User: How does this starting minibinder sit on its target, thioredoxin from Bacillales?

Binder: GLEEILERVMERAGEEAERRLRRRRGLSEEELSYELARANFRLLIRAIERVKEFFEENGDEMSEEEMERIVEEALDRVLNQ

Target: MSINIASIDNYQELVKEGFVIVDFYTDFCAPCKRFAKILDDVDFEMSFVNIVKVNATHYPELAERFDIKASPTVLFYKDNVIVEQHVGVIEMEPLKEKIASYIY

Folding the sequences together gives this model.
């Protein structure tokens, strides 16, 4: 029900339960800034969705752990399992459709 | 300071990356988004590596012109141009 900022220390706690959208982003990334605004809107409209943001510039070890090679890259978790990875910005309507497909 | 200069230079390079990718024929918006995300990430990694190398060789000072050259070279490498 909120946007949480991840570090190496809290990442697992943030993704361990329920449906979680993880946004791996970098500094100096215009598409990342556009996607961040979309995620703010999702958080407002769909408060049951948990959003985790990882700054891959500041936490390269997390990016390496998940083999992140593009920014933004989005991981979708359901009950501690990564069910999908998407590279690039996801627009609002496709994102809402994707969320619905995992939530039922 | 240096952080402000890096931010400006990287933003301009990201805009240029998008312009170059949009000039490629046959890319859908989804394909462009994918390629831009890959390019942004690779540009960041390459640029950071080159900035670190510069500091090791020249000390902790870098002009905006020097940073522009480093980032432009990184962009060319990433886009194969």
């Amino acid at each position: 029900m909120s946007i949480n900022i991840a570090s190496i220390d809290n990442y697992q706690e943030l993704v361990k339960e329920g449906f979680v959208i993880v946004d791996f982003y970098t500094d100096f990334c215009a598409p990342c800034k556009r996607f961040a605004k979309i995620l703010d809107d999702v958080d407002f409209e769909m408060s049951f969705v948990n959003i985790v943001k990882v700054n891959a510039t500041h936490y390269p070890e997390l990016a390496e752990r998940f083999d992140i090679k593009a920014s933004p890259t989005v991981l979708f978790y359901k009950d501690n399992v990564i069910v999908e990875q998407h590279v690039g910005v996801i627009e609002m309507e496709p994102l809402k459709e994707k969320i619905a497909s995992y939530i039922y | 300071g240096l952080e402000e200069i890096l931010e400006r230079v990287m933003e301009r390079a990201g805009e240029e990356a998008e312009r170059r990718l949009r000039r490629r024929r046959g890319l859908s918006e989804e394909e462009l988004s994918y390629e831009l995300a890959r390019a942004n990430f690779r540009l960041l990694i390459r640029a950071i590596e080159r900035v670190k190398e510069f500091f090791e060789e020249n000390g902790d000072e870098m002009s905006e012109e020097e940073m522009e050259r480093i980032v432009e070279e990184a962009l060319d490498r990433v886009l194969n141009q």

Advisor: It lies against the target with two helices. On helix 1, binder Leu6, Glu7 and Met10 gather around target Phe28. On helix 2, binder Ser33 hydrogen-bonds to the backbone of target Val89, and binder Ala37 shares a backbone hydrogen bond with target Ser71. Binder Tyr34 touches target Val87, binder Leu36 and Asn40 meet target Pro31, and binder Phe41 and Leu44 rest on the loops around target Thr26. All structures and changes in binding here are predictions, not measurements.

User: What does the binder edit Tyr34→Arg do?

Advisor: It scores level with the start, which remains the incumbent, the best design so far. Arginine leans on target Val87 as tyrosine does, so this contact seems not to need a ring.

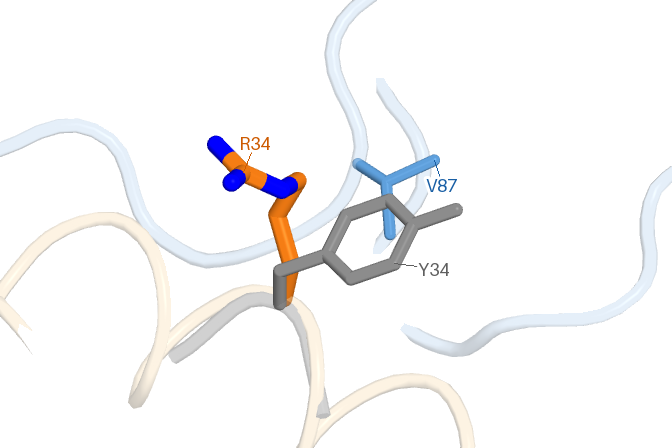
Tyr34→Arg beside target Val87, with the old side chain gray, the new one orange and the target blue. In every panel, a dashed line is a polar contact in that particular model; the text follows the consensus of the predictions, so the two can differ.

User: And Glu7→Leu + Glu18→Trp, on helix 1?

Advisor: Predicted affinity decreases. Leucine keeps the contact with target Phe28, and position 18 has no lasting contact either way. The contacts don't explain the loss, and neither edit can be singled out.

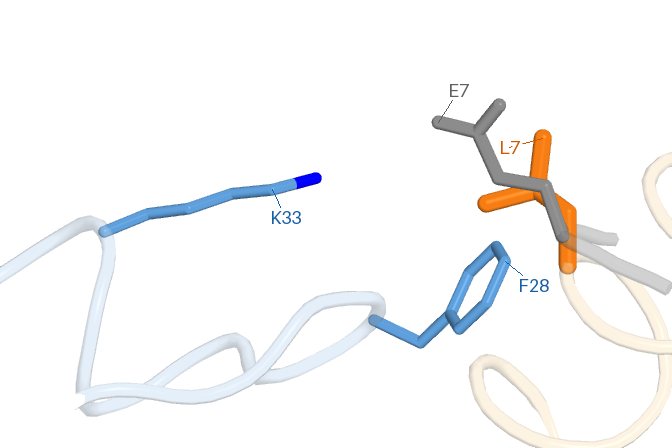
Glu7→Leu with target Phe28 and Lys33.

User: What about Asn40→Asp?

Advisor: This step scores far below the incumbent. Both side chains touch target Pro31 and are similar in shape, so the likely cost is chemical: aspartate brings a negative charge against a nonpolar ring and gives up the amide's hydrogen-bond donor.

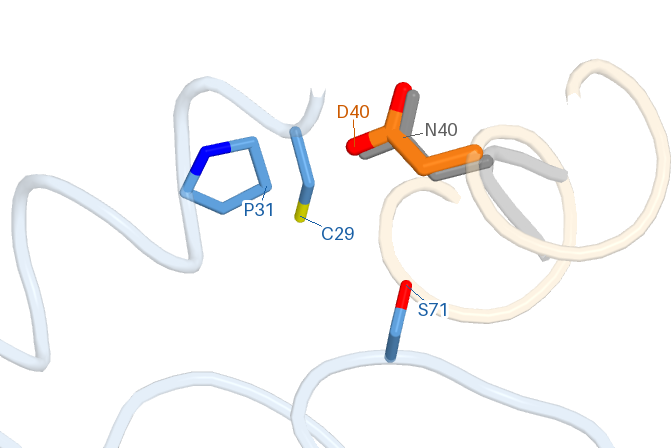
Asn40→Asp with target Cys29, Pro31 and Ser71.

User: How does Glu18→Lys fare?

Advisor: Predicted binding is essentially unchanged, so the edit is not kept. Neither side chain steadily engages the target. Elsewhere, binder Glu7 gains a salt bridge to target Lys33, while binder Asn40 slips off target Pro31.

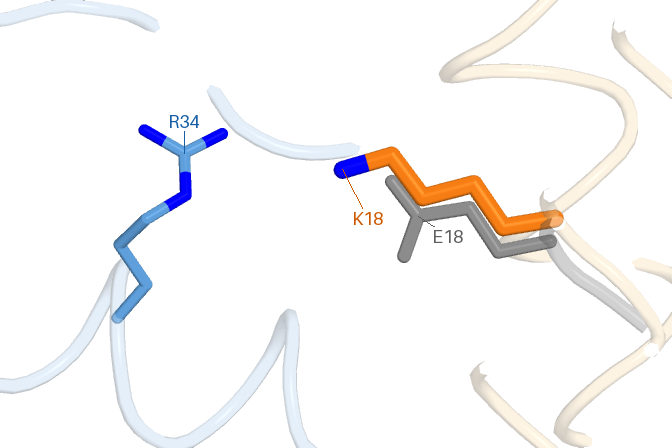
Glu18→Lys with target Arg34.

User: What happens with Phe41→His?

Advisor: The design is predicted to bind much more weakly. Phenylalanine spans target Thr26, Ile68, Lys69 and Ala70. Histidine lets go of target Thr26 and Ile68 and adds a hydrogen bond to target Ser71. That bond apparently cannot repay the packing lost with a smaller, more polar ring.

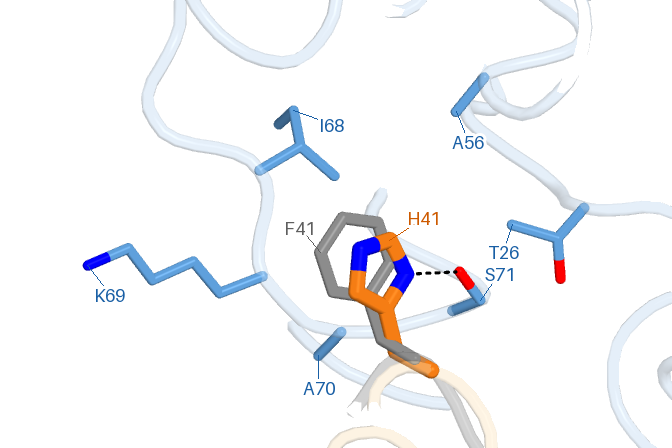
Phe41→His among target Thr26, Ala56 and Ile68 through Ser71.

User: And Asn40→Gln + Phe41→Trp?

Advisor: The pair scores above the incumbent and replaces it. The longer glutamine keeps target Pro31 and reaches target Cys29. Tryptophan retains phenylalanine's partners and adds target Ala56 and Ser71. Binder Glu18 also gains a salt bridge to target Arg34. Fuller packing against the loops is a plausible cause, though this step cannot divide the credit between the edits.

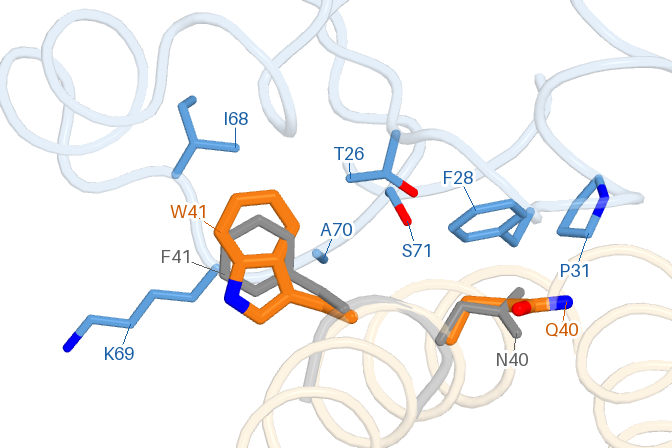
Asn40→Gln + Phe41→Trp with target Thr26, Phe28, Pro31 and Ile68 through Ser71.

User: What does Leu6→Gln + Glu7→Phe do to that design?

Advisor: It is inferior by the score. Glutamine loses leucine's hold on target Phe28. Phenylalanine still touches that ring, but cannot form the salt bridge that the incumbent's Glu7 makes with target Lys33. Lost nonpolar packing at position 6 may matter, but that edit is not isolated.

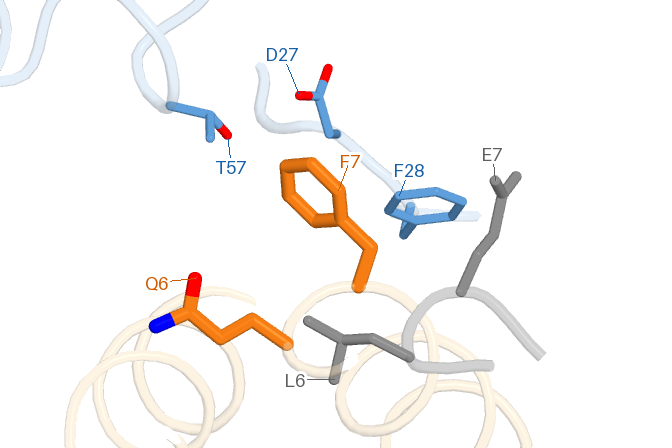
Leu6→Gln + Glu7→Phe near target Asp27, Phe28 and Thr57, with the old binder overlaid on the new pose.

User: What about Asn80→Ala, on helix 3?

Advisor: It scores about the same, and the incumbent stays. That fits a position away from the interface, where neither residue engages the target.

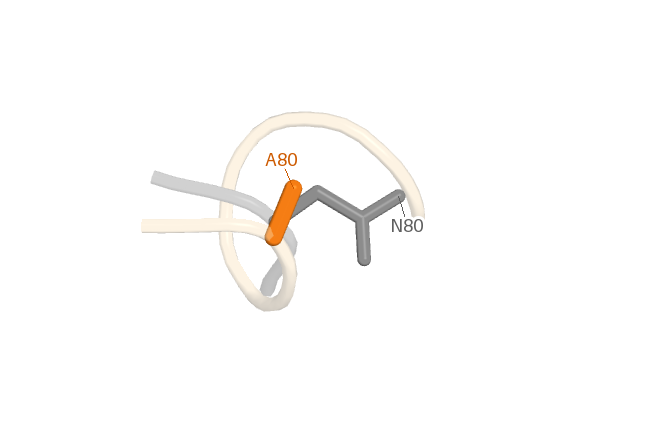
Asn80→Ala, with no target residue near enough to draw.

User: And Glu7→Ser?

Advisor: Predicted affinity holds steady, and glutamate is retained. Serine still touches target Phe28 but gives up the salt bridge to target Lys33, which suggests that this bridge contributes little.

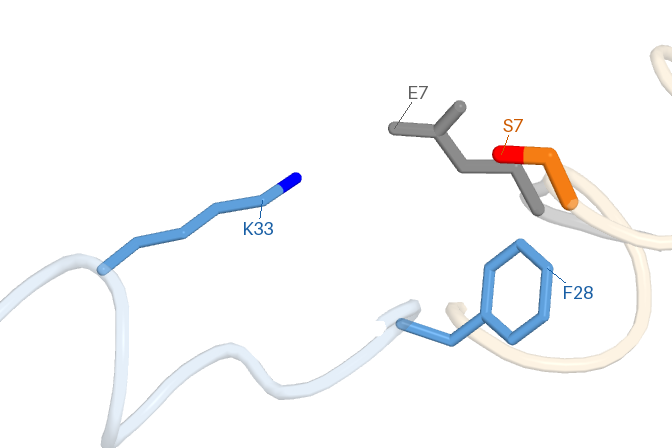
Glu7→Ser with target Phe28 and Lys33.

User: How does Trp41→Phe + Glu68→Arg compare?

Advisor: It scores below the incumbent. The smaller ring no longer reaches target Ala56 or Ser71, and binder Glu18 loses its bridge to target Arg34. Binder position 68, on helix 3, has no stable contact before or after. This points toward tryptophan's value, although the charge reversal could also contribute.

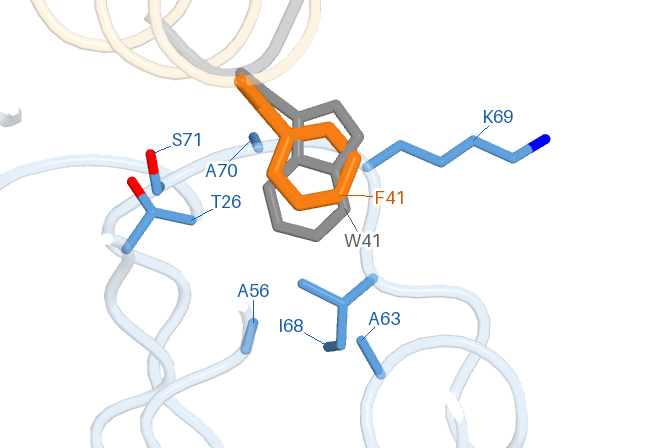
Trp41→Phe among target Thr26, Ala56, Ala63 and Ile68 through Ser71.

User: What comes of Glu7→Tyr + Met10→Phe?

Advisor: Binding is predicted to be weaker. Both new rings meet target Phe28, as the old side chains do. The bridge to target Lys33 disappears, but serine loses it without penalty, so a poorer fit of one or both bulky rings seems likelier.

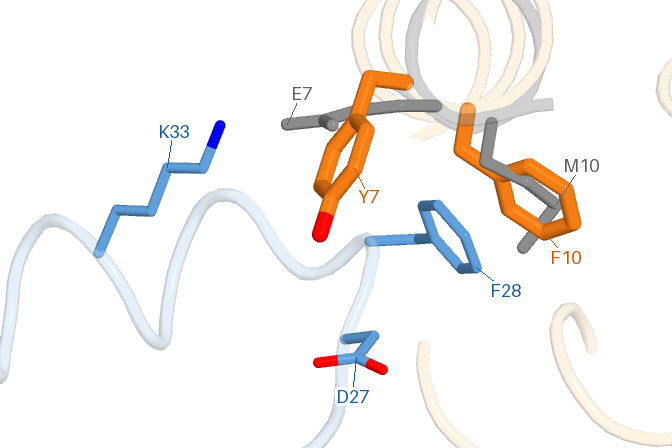
Glu7→Tyr + Met10→Phe with target Asp27, Phe28 and Lys33.

User: And Glu7→Arg + Ala37→Met?

Advisor: Predicted affinity decreases sharply. The binder cannot be placed reliably, so there are no new contacts to read. In the incumbent, Ala37 lies backbone to backbone with target Ser71, where methionine may not fit. Arginine might also repel target Lys33, glutamate's former partner. Either edit could be responsible.

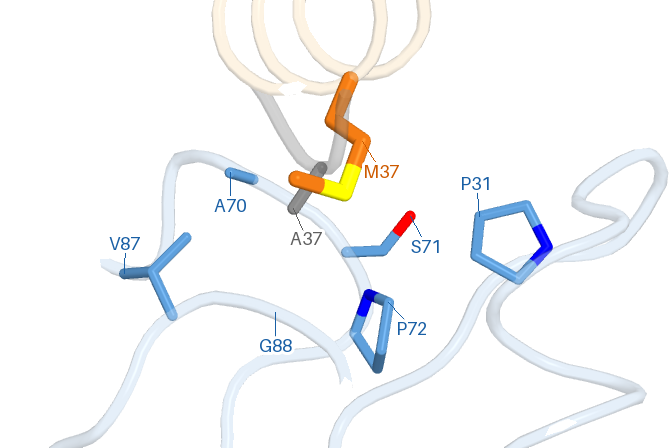
Ala37→Met with target Pro31, Ala70, Ser71, Pro72, Val87 and Gly88.

User: What about Gln40→Asp + Leu44→Lys?

Advisor: This step is far inferior by the score, and its bound arrangement is uncertain. The incumbent's glutamine covers target Cys29 and Pro31, and its leucine covers target Thr26 and Phe28. Burying charges there probably costs too much in lost hydration. That agrees with the earlier aspartate at position 40, though lysine's share is unknown.

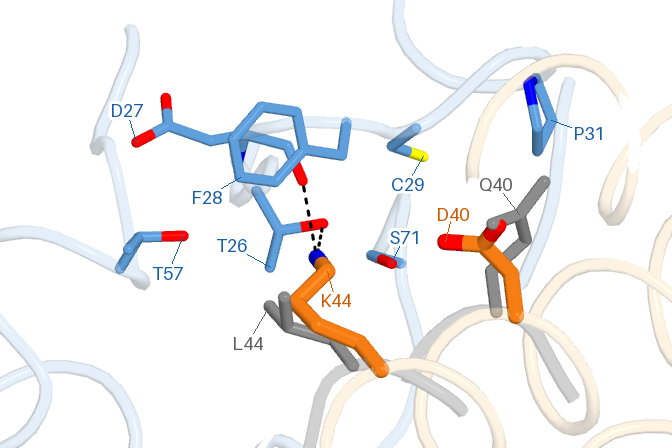
Gln40→Asp + Leu44→Lys with target Thr26 through Cys29, Pro31, Thr57 and Ser71.

User: What does Glu11→Asp do, on helix 1?

Advisor: The design is predicted to bind more tightly and becomes the incumbent. Glutamate has no steady partner, whereas aspartate forms a salt bridge with target Lys33. The shorter side chain may hold the same charge in a better place. Binder Glu3 also settles against target Phe28, while binder Glu18 loses its bridge to target Arg34.

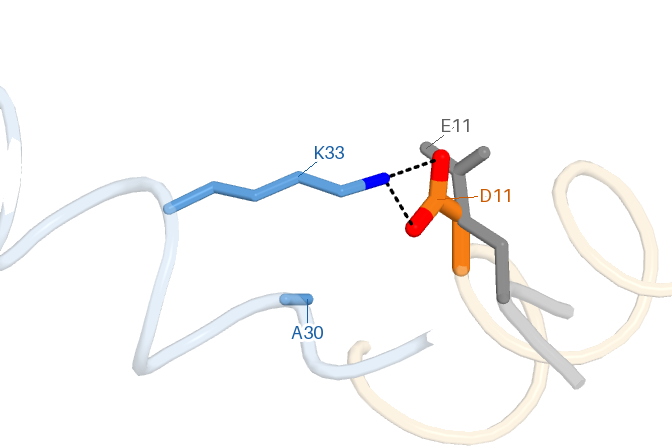
Glu11→Asp with target Ala30 and Lys33.

User: And Tyr34→His?

Advisor: It scores on a par with the new incumbent, so tyrosine stays. Histidine preserves the contact with target Val87, as arginine does. The bridge from binder Glu18 to target Arg34 returns without evident benefit.

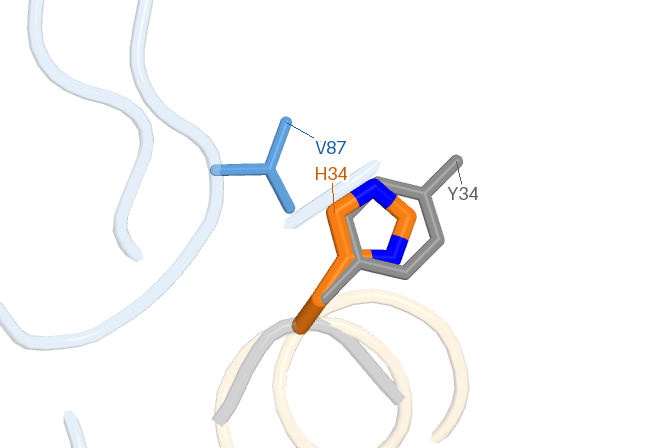
Tyr34→His beside target Val87.

User: How does Leu6→Trp fare?

Advisor: Predicted affinity decreases, and leucine stays. Tryptophan still touches target Phe28, but binder Glu3 comes off that residue, binder Gln40 loses a hydrogen bond to its backbone, and binder Glu7 loses target Lys33. Target Arg34 pairs with binder Glu18 but also lies near the like-charged binder Arg22. The larger ring may be nudging the binder out of position.

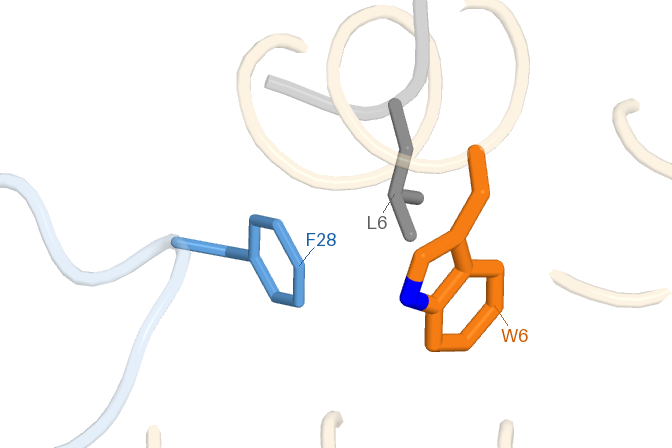
Leu6→Trp beside target Phe28.

User: Which design is best overall?

Advisor: The one carrying Glu11→Asp + Asn40→Gln + Phe41→Trp. It scores far above the start, and its interface is modelled with confidence.

Its sequence: GLEEILERVMDRAGEEAERRLRRRRGLSEEELSYELARAQWRLLIRAIERVKEFFEENGDEMSEEEMERIVEEALDRVLNQ

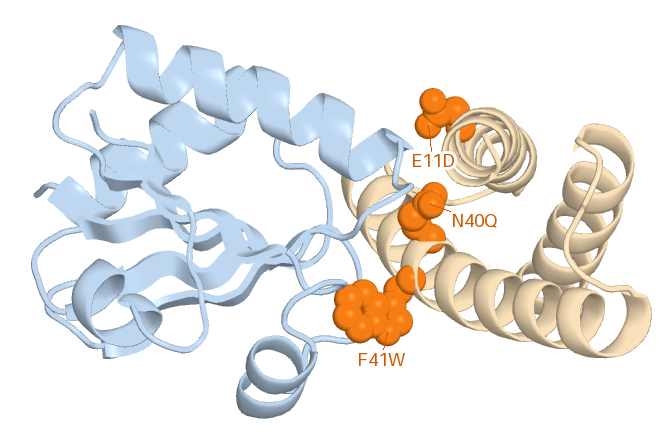
The whole final complex, with the target pale blue, the binder pale orange and the side chains that differ from the start as orange spheres.

User: What does this target want from a binder?

Advisor: On helix 2, the predictions favor a large aromatic at position 41, filling the space between target Thr26, Ala56 and Ile68 through Ser71, and a neutral amide at 40 against target Cys29 and Pro31. Tryptophan with glutamine is the best pairing tried. Around them, the best design keeps leucines at 36 and 44 for packing, and Ser33 and a small Ala37 for hydrogen bonds to the target's backbone, though none of these is tested alone.

On helix 1, they favor medium-sized nonpolar side chains at 6 and 10 around target Phe28, and aspartate at 11 facing target Lys33. Binder positions 7, 18, 34 and 80 tolerate the single edits tried.

They disfavor aspartate at 40, histidine at 41 and tryptophan at 6. Bulk at 37, charge at 44 and aromatic rings at 7 or 10 also look risky, though that evidence comes only from paired edits.